# Substitutions in a minibinder against a 4VR domain protein

The target is a 4-vinyl reductase 4VR domain-containing protein from an Acidobacteriota bacterium: MSDLRIGRFLVAGLHQAIAELLPDRLEFYESWLSVTGLREGTIGIAPLMAALSFLRMEGEMYSRVTTRAGEYAAEWTVNGLPSLQKRLIVALPVRMRARLALRTVRQLVNATYSESRAIVRLHKDASASVDLRGSPFCRVRDASPRPLCDFYAAAIARVLQRFHVPADLHVDSCRAASRGEGCLLSVMVRVLPEGEPAPAP

The starting minibinder has 77 residues: MSLSGITALLSAVIDLYIKMLEPDDDDEQIVEDFRGYIRMLLKKYQPGMSEKEVNAYTKKHGDKLAKRIAEKRAANQ

Here is the predicted structure of the unmutated complex.
């Protein structure tokens, strides 16, 4: 048994996104993302890496599938939080919401793979950085012509949306496309003019 | 919103921040943001409160959060 664990939301998100966007290819991908393995939580790193290597060969669909999978993972993560906690966070000013939303992002990343982590910094000017380390999406033999971290970019964007944090997200660099140690994302939170009321409970 | 209602809300926010506090959070920034939130609530819901009263109330509840943060940091060493 491997000491490395793949979180259910990552593999279930991929499976659901493939079923939605590449239904004619689903049976092929179920060779690694088997229904039994998804149900039992036994899909490990080796079959995941195989599925991802084939998915990268789907061209433009790689980005669309991994984006959609990230959205599913974010929705399931936020839906799993206590309802009262979510309502309290949404009622806070945008800077305070952003901090707590980014904490939720860190929890999501940590849960997707035992070697994945997010190093999050929220600055006084409402900019934030998310340094993703250990991403299975970006472990490639040959350098990619483009970033491959769409899963996490989409998950981050969706968590921010769910907590009503208006922000612009940009992938600044990616281990798959450069020699860096991880994937760096910028989050520019749009702060509302002073005096805007918090949403009523 | 009454002042007692605001106090109850602030207690819930303090509890949430303590629950979600991380080792490398900027504690001073957290407390400063919280003080700003208190002032915003008082301006909106307690407009008749004097500047002196606002400052005292904000200090009182901001210090509660700062103390709770310090206690959690000490417990986690």
């Amino acid at each position: 048994m491997s000491d490395l664990r793949i979180g259910r939301f990552l593999v279930a998100g991929l499976h659901q996104a493939i079923a939605e966007l590449l239904p004619d290819r689903l049976e092929f991908y179920e060779s690694w993302l088997s229904v039994t393995g998804l149900r039992e939580g036994t899909i490990g790193i080796a079959p995941l890496m195989a599925a991802l290597s084939f998915l990268r060969m789907e061209g433009e669909m790689y980005s669309r599938v991994t984006t959609r999978a990230g959205e599913y993972a974010a929705e399931w993560t936020v839906n799993g939080l206590p309802s009262l906690q979510k309502r309290l966070i949404v009622a806070l000013p945008v800077r305070m919401r952003a901090r707590l939303a980014l904490r939720t992002v860190r929890q999501l990343v940590n849960a997707t793979y035992s070697e994945s982590r997010a190093i999050v910094r929220l600055h006084k000017d409402a900019s934030a950085s998310v340094d993703l380390r250990g991403s299975p999406f970006c472990r490639v033999r040959d350098a990619s012509p483009r970033p491959l971290c769409d899963f996490y970019a989409a998950a981050i964007a969706r968590v921010l949306q769910r907590f009503h944090v208006p922000a612009d997200l940009h992938v600044d660099s990616c281990r798959a496309a450069s020699r860096g140690e991880g994937c760096l994302l910028s989050v520019m939170v749009r702060v509302l003019p002073e005096g805007e009321p918090a949403p009523a409970p | 919103m009454s002042l007692s209602g605001i106090t109850a809300l602030l207690s819930a926010v303090i509890d949430l921040y303590i629950k979600m506090l991380e080792p490398d959070d900027d504690d001073e920034q957290i407390v400063e943001d919280f003080r700003g939130y208190i002032r915003m609530l008082l301006k909106k819901y307690q407009p008749g409160m004097s500047e002196k009263e606002v400052n005292a109330y904000t200090k009182k509840h901001g210090d509660k959060l700062a103390k709770r943060i310090a206690e959690k940091r000490a417990a986690n060493q």

The site is mostly helical. Target residues Leu88, Ile89, Leu92, Pro93, Met96 and Leu100 offer a hydrophobic surface, while Arg95, Arg99, Arg103 and Arg106 supply positive charge. The binder meets them with its first two helices and the acidic loop between them. Every residue discussed with a number above 77 belongs to the target.

All structures and effects on binding here come from computation rather than experiment. Each variant is made from the incumbent, the best design so far, and compared with it.

## Y57F

Binder Tyr57, in helix 3, has no lasting contact with the target. Predicted binding strength for the Y57F variant seems level with the incumbent, which stays. Phe57 is also away from the interface, so the missing hydroxyl probably matters little.

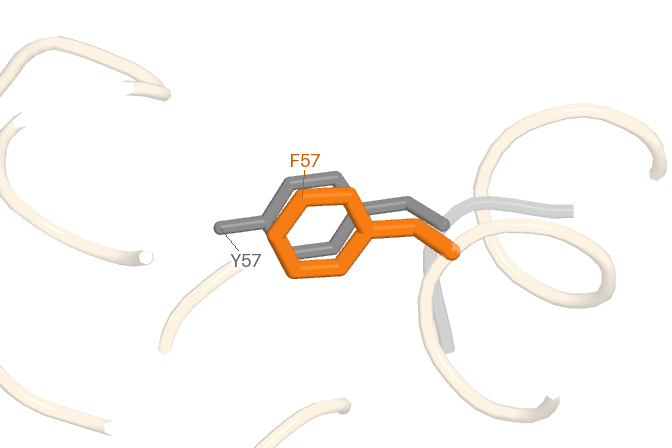
Y57F, with the old side chain gray and the new one orange; target residues, blue in other close-ups, are too distant to appear. These views use one predicted model apiece and draw its polar contacts as dashes; the text goes by what most predictions agree on, which may be fewer bonds.

## V13M

Binder Val13, in helix 1, rests against target Leu88 and Leu92. With V13M in place, the binder is predicted to underperform the incumbent. Met13 reaches Ala91 and Leu92, the binder shifts, and its Tyr37 loses Leu92 and Met96. The longer side chain may displace the neighboring helix.

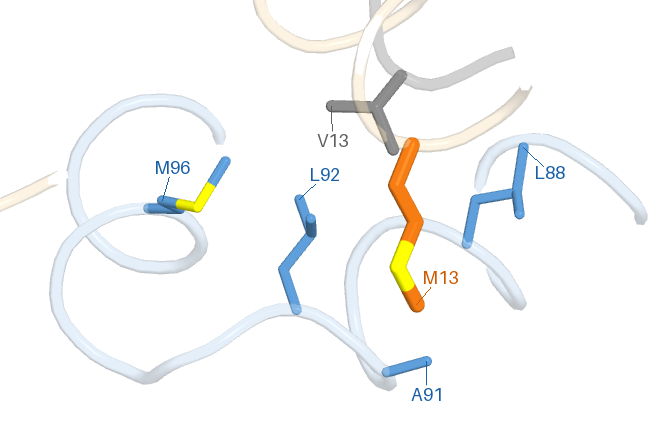
V13M beside target Leu88, Ala91, Leu92 and Met96.

## E22Q

Binder Glu22, in the loop, forms salt bridges with target Arg103 and Arg106. Under E22Q, the modelled interface becomes neither stronger nor weaker, and Glu22 stays. Gln22 lies against both arginines and hydrogen-bonds to Arg106, which also gains a salt bridge from binder Asp24. These contacts may offset the lost charge.

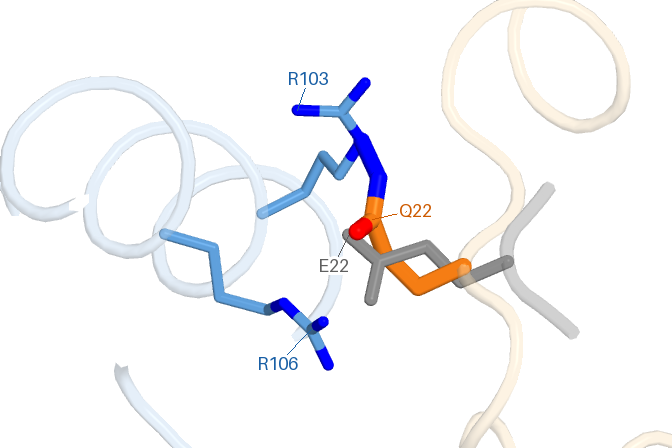
E22Q with target Arg103 and Arg106.

## D25E

Binder Asp25, also in the loop, pairs with target Arg99. The D25E mutant is expected to bind more avidly than the incumbent, and replaces it. Glu25 bridges to both Arg99 and Arg103, probably because the extra methylene extends its reach. Binder Asp33 also gains a bridge to Arg99 and Tyr17 meets Arg103, while Glu22 gives up its bridge to Arg103.

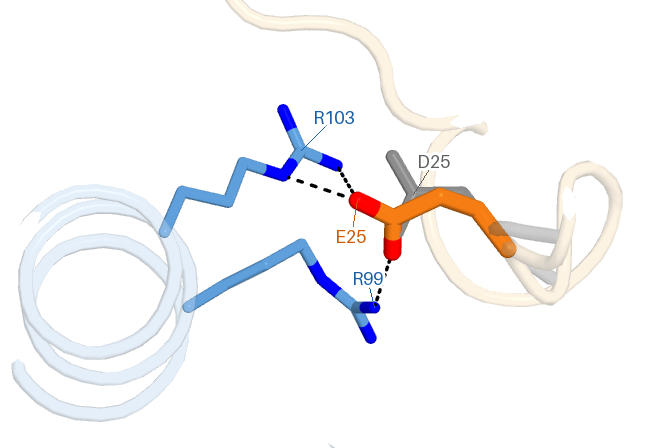
D25E with target Arg99 and Arg103.

## L21K

Binder Leu21, in the loop, only grazes target Arg103. The modelled interface after L21K is plausibly less stable. Lys21 settles against Arg103, but helix 1 loses contacts with target Gln85, Leu88 and the Met96 backbone. A positive charge beside the arginines may be unfavorable.

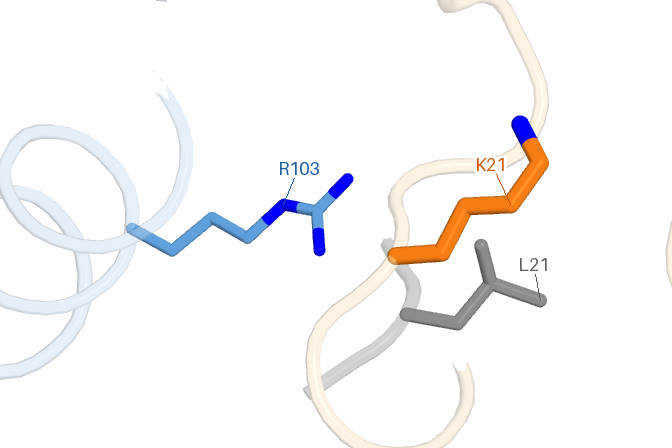
L21K beside target Arg103.

## F34Y

Binder Phe34, in helix 2, brushes target Met96. Computed binding strength for the F34Y variant seems on a par with the incumbent, so Phe34 remains. Tyr34 is just as peripheral, and its hydroxyl finds no evident partner on the target.

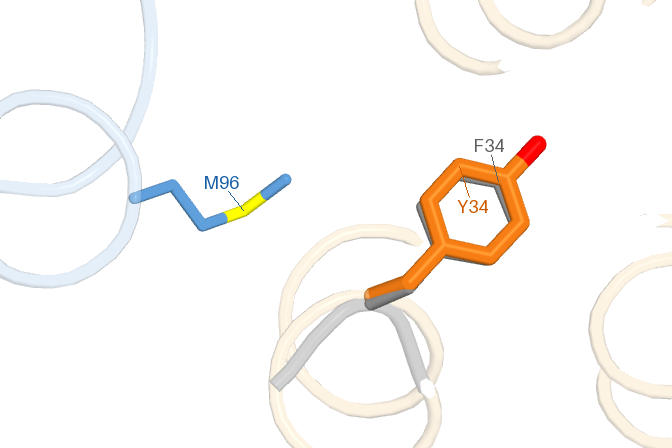
F34Y near target Met96.

## E22F

Binder Glu22 now lies against target Arg103 and Arg106, with a salt bridge to the latter. With E22F in place, the binder is expected to fall behind the incumbent. Phe22 contacts Leu102, Arg103 and Val120, but the bridge is gone, and binder Tyr17, Asp33 and Met40 lose contacts. Since neutral glutamine is tolerated, bulk is a likelier cause than lost charge.

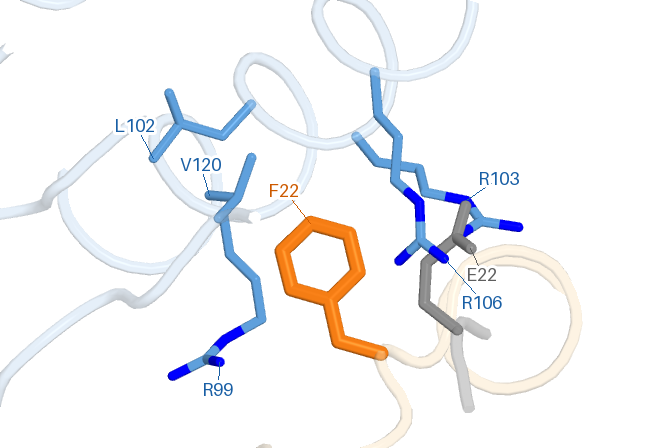
E22F among target Arg99, Leu102, Arg103, Arg106 and Val120.

## Y17Q

Binder Tyr17, in helix 1, nestles among target Met96, Arg99, Leu100 and Arg103 and hydrogen-bonds to the Met96 backbone. Under Y17Q, the interface is predicted to become stronger, and the substitution joins D25E in the incumbent. Gln17 hydrogen-bonds with Arg99, so a flexible amide may suit this charged spot. However, the ring's packing disappears, as do the bridges from binder Glu25 to Arg103 and Asp33 to Arg99, so the contacts do not fully explain the gain.

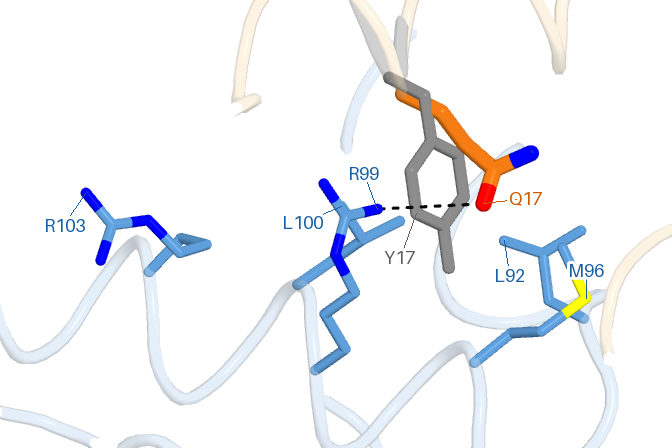
Y17Q among target Leu92, Met96, Arg99, Leu100 and Arg103.

## K43R

Binder Lys43, in helix 2, makes no persistent target contact. The K43R mutant is predicted to bind much as the incumbent does, and is not kept. Arg43 preserves the charge and likewise finds no steady partner.

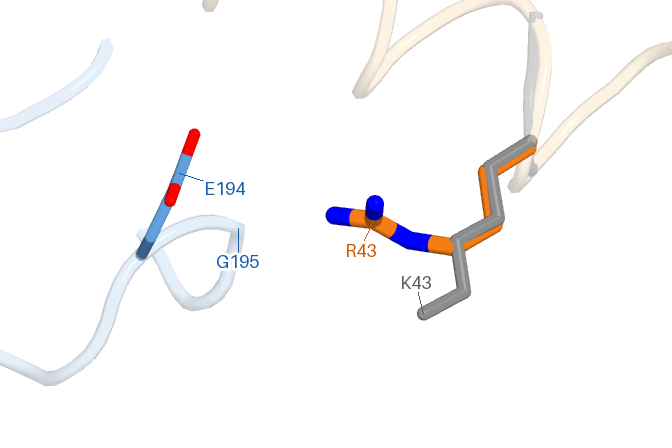
K43R with target Glu194 and Gly195.

## Y37M

Binder Tyr37, in helix 2, covers target Leu92, Pro93 and Met96. The computed interface after Y37M is plausibly less stable. Met37 keeps Pro93 and Met96 but loses Leu92, and binder Leu16 parts from Ile89. A slender chain probably covers this patch less well than a ring, and Glu25 regaining Arg103 does not compensate.

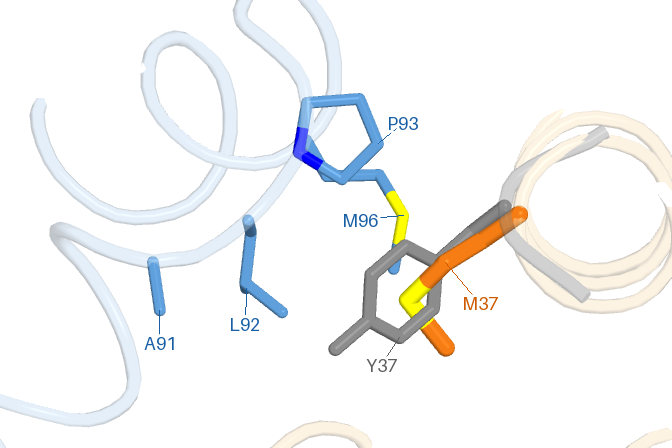
Y37M against target Ala91, Leu92, Pro93 and Met96.

## D33S

Binder Asp33, in helix 2, sits against target Arg95 and forms a salt bridge with it. Predicted binding strength for the D33S variant seems lower than for the incumbent. Ser33 only skims Arg95 and Met96, suggesting that a short hydroxyl side chain cannot replace the carboxylate.

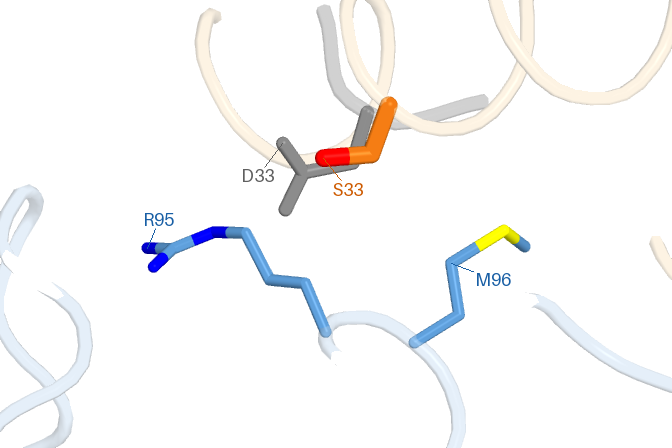
D33S beside target Arg95 and Met96.

## I18V

Binder Ile18, in helix 1, has no stable contact with the target. With I18V in place, the binder is predicted to match the incumbent, which stays. Val18 is equally uninvolved, and a new bridge from binder Asp24 to target Arg121 brings no apparent benefit.

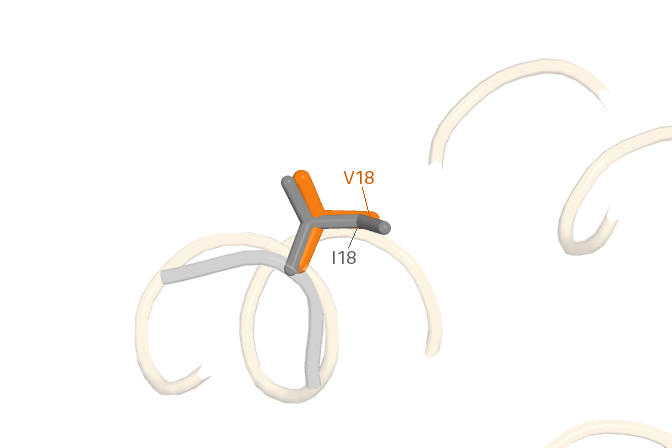
I18V, with no target residue near enough to draw.

## D33A

Alanine replaces binder Asp33, the salt-bridge partner of target Arg95. Under D33A, the interface is expected to become weaker. Ala33 makes only glancing contact with Arg95 and Met96. Binder Gln29 gains Lys124, while Met40 loses Pro93. Serine and alanine both remove the charge pair, which is the likely shared cause.

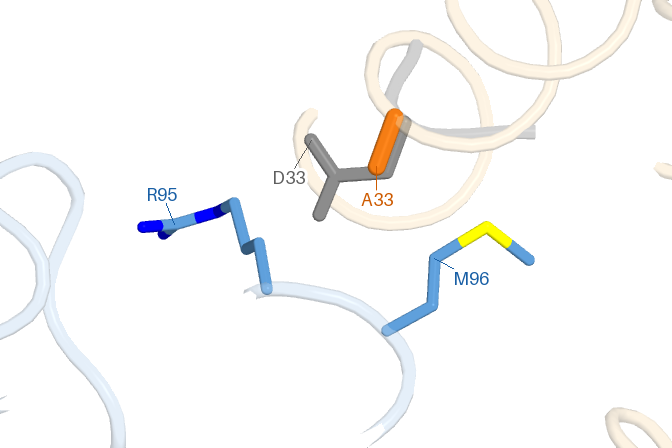
D33A beside target Arg95 and Met96.

## E22G

In the current incumbent, binder Glu22 bridges to target Arg103 and Arg106. The E22G mutant is predicted to bind more avidly, and is carried forward with D25E and Y17Q. Gly22 hardly touches Arg103, and binder Asp24 takes over the bridges to both arginines. Glycine's small size and backbone freedom may let the loop present Asp24 better than glutamate, glutamine or phenylalanine allows.

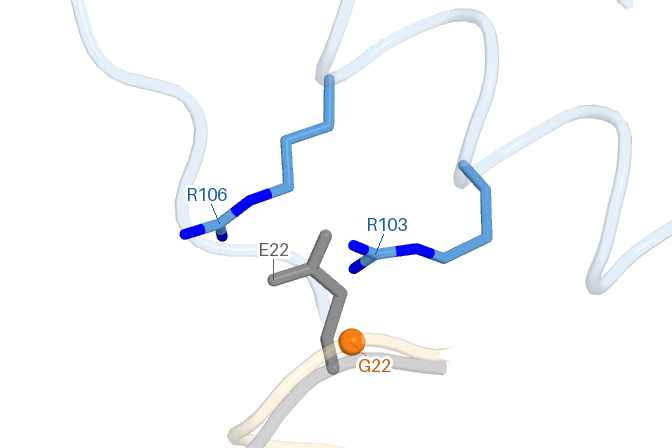
E22G with target Arg103 and Arg106.

## E25D

Binder Glu25, which lies along target Arg99 and pairs with it, reverts to aspartate. The modelled interface after E25D is plausibly less stable. Asp25 bridges to Arg99 and Arg103, but binder Asp24 loses Arg103 and Arg106. Glutamate is thus favored in both backgrounds; here its length may let the neighboring acids engage separate arginines.

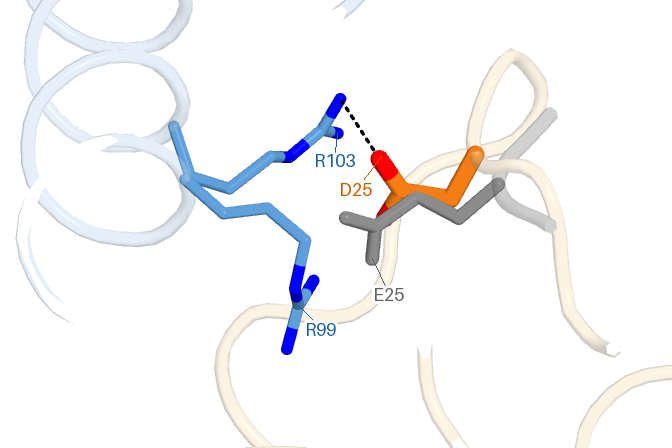
E25D with target Arg99 and Arg103.

## Y37V

Valine replaces binder Tyr37, whose ring spans target Leu92, Pro93 and Met96. Computed binding strength for the Y37V variant seems far lower than for the incumbent. Val37 misses Leu92, and contacts along helix 1 rearrange: Gln17 switches from Arg99 to Arg103, while Met20 trades Leu100 and its hydrogen bond to Arg103 for Thr104. Together with Y37M, this suggests that the cost grows as the side chain shrinks.

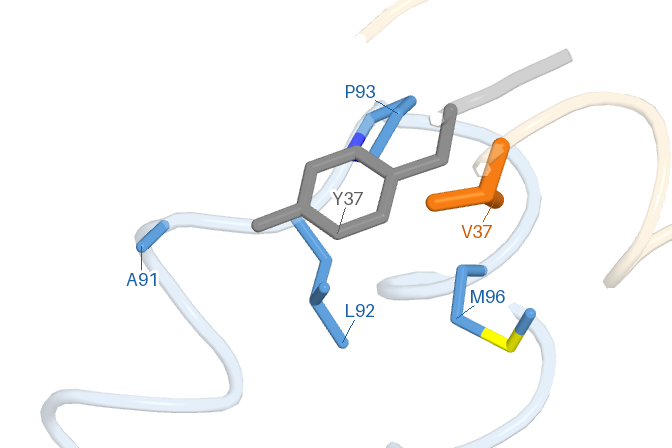
Y37V against target Ala91, Leu92, Pro93 and Met96.

## P23D

Binder Pro23, in the loop, lightly touches target Arg103. With P23D in place, the binder is expected to equal the incumbent, and Pro23 stays. Asp23 finds no lasting partner, so extra negative charge alone appears insufficient.

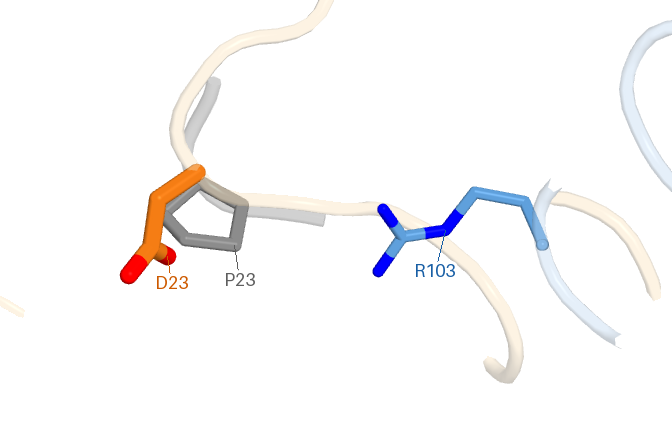
P23D near target Arg103.

## A12P

Binder Ala12, in helix 1, just reaches target Leu88. Under A12P, the predicted interface becomes neither stronger nor weaker, and Ala12 stays. Pro12 is similarly marginal, and binder Leu16 loses Leu88. Proline usually strains a helix, but no clear cost appears here.

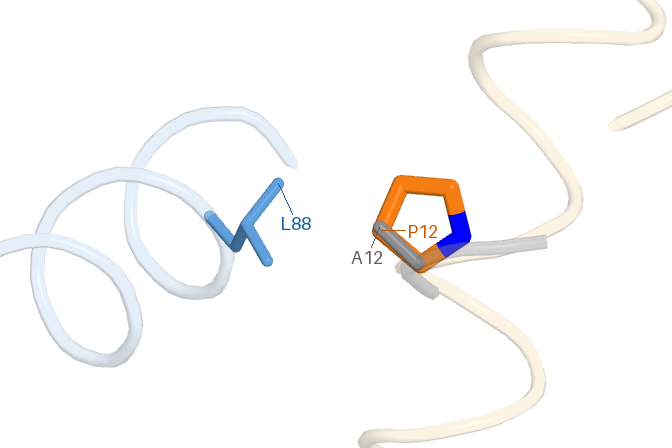
A12P near target Leu88.

## Y17Q + E22G + D25E

The best design carries these three substitutions. It is predicted to bind far better than the start, with a confidently modelled interface.

Its sequence is: MSLSGITALLSAVIDLQIKMLGPDEDDEQIVEDFRGYIRMLLKKYQPGMSEKEVNAYTKKHGDKLAKRIAEKRAANQ

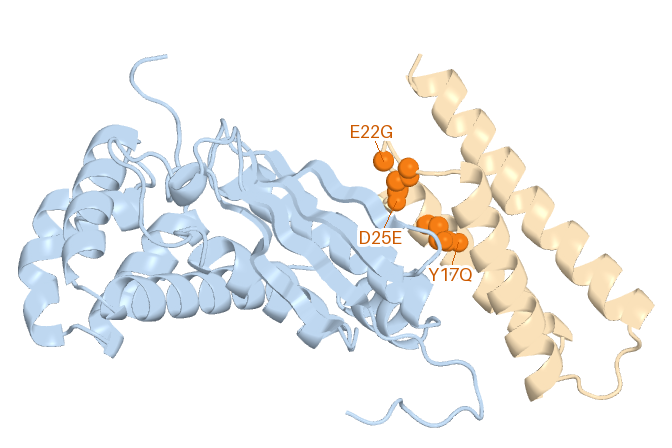
The final complex, with the target pale blue, the binder pale orange and the side chains changed from the start as orange spheres.

## What the target wants from a binder

The predictions favor well-fitted nonpolar side chains over the hydrophobic surface. Binder Val13 meets target Leu92, Leu16 covers Leu88, Ile89 and Leu100, Met20 meets Leu100, and Met40 meets Pro93. At binder position 37, a broad aromatic ring across Leu92, Pro93 and Met96 is preferred to either smaller replacement.

Around the arginines, they favor precisely placed acids: binder Asp24 for Arg103 and Arg106, the longer Glu25 for Arg99, and Asp33 for Arg95. Glycine at position 22 appears to help arrange the loop. Polar side chains complete the interface, with binder Gln17 hydrogen-bonding to Arg99 and Lys19 to Gln85.

The predictions argue against a long side chain at binder position 13, a positive charge at 21, a bulky ring at 22, a shorter acid at 25, removal of the acid at 33 and a smaller residue at 37. Conservative substitutions at the margin of the interface or away from it make little predicted difference.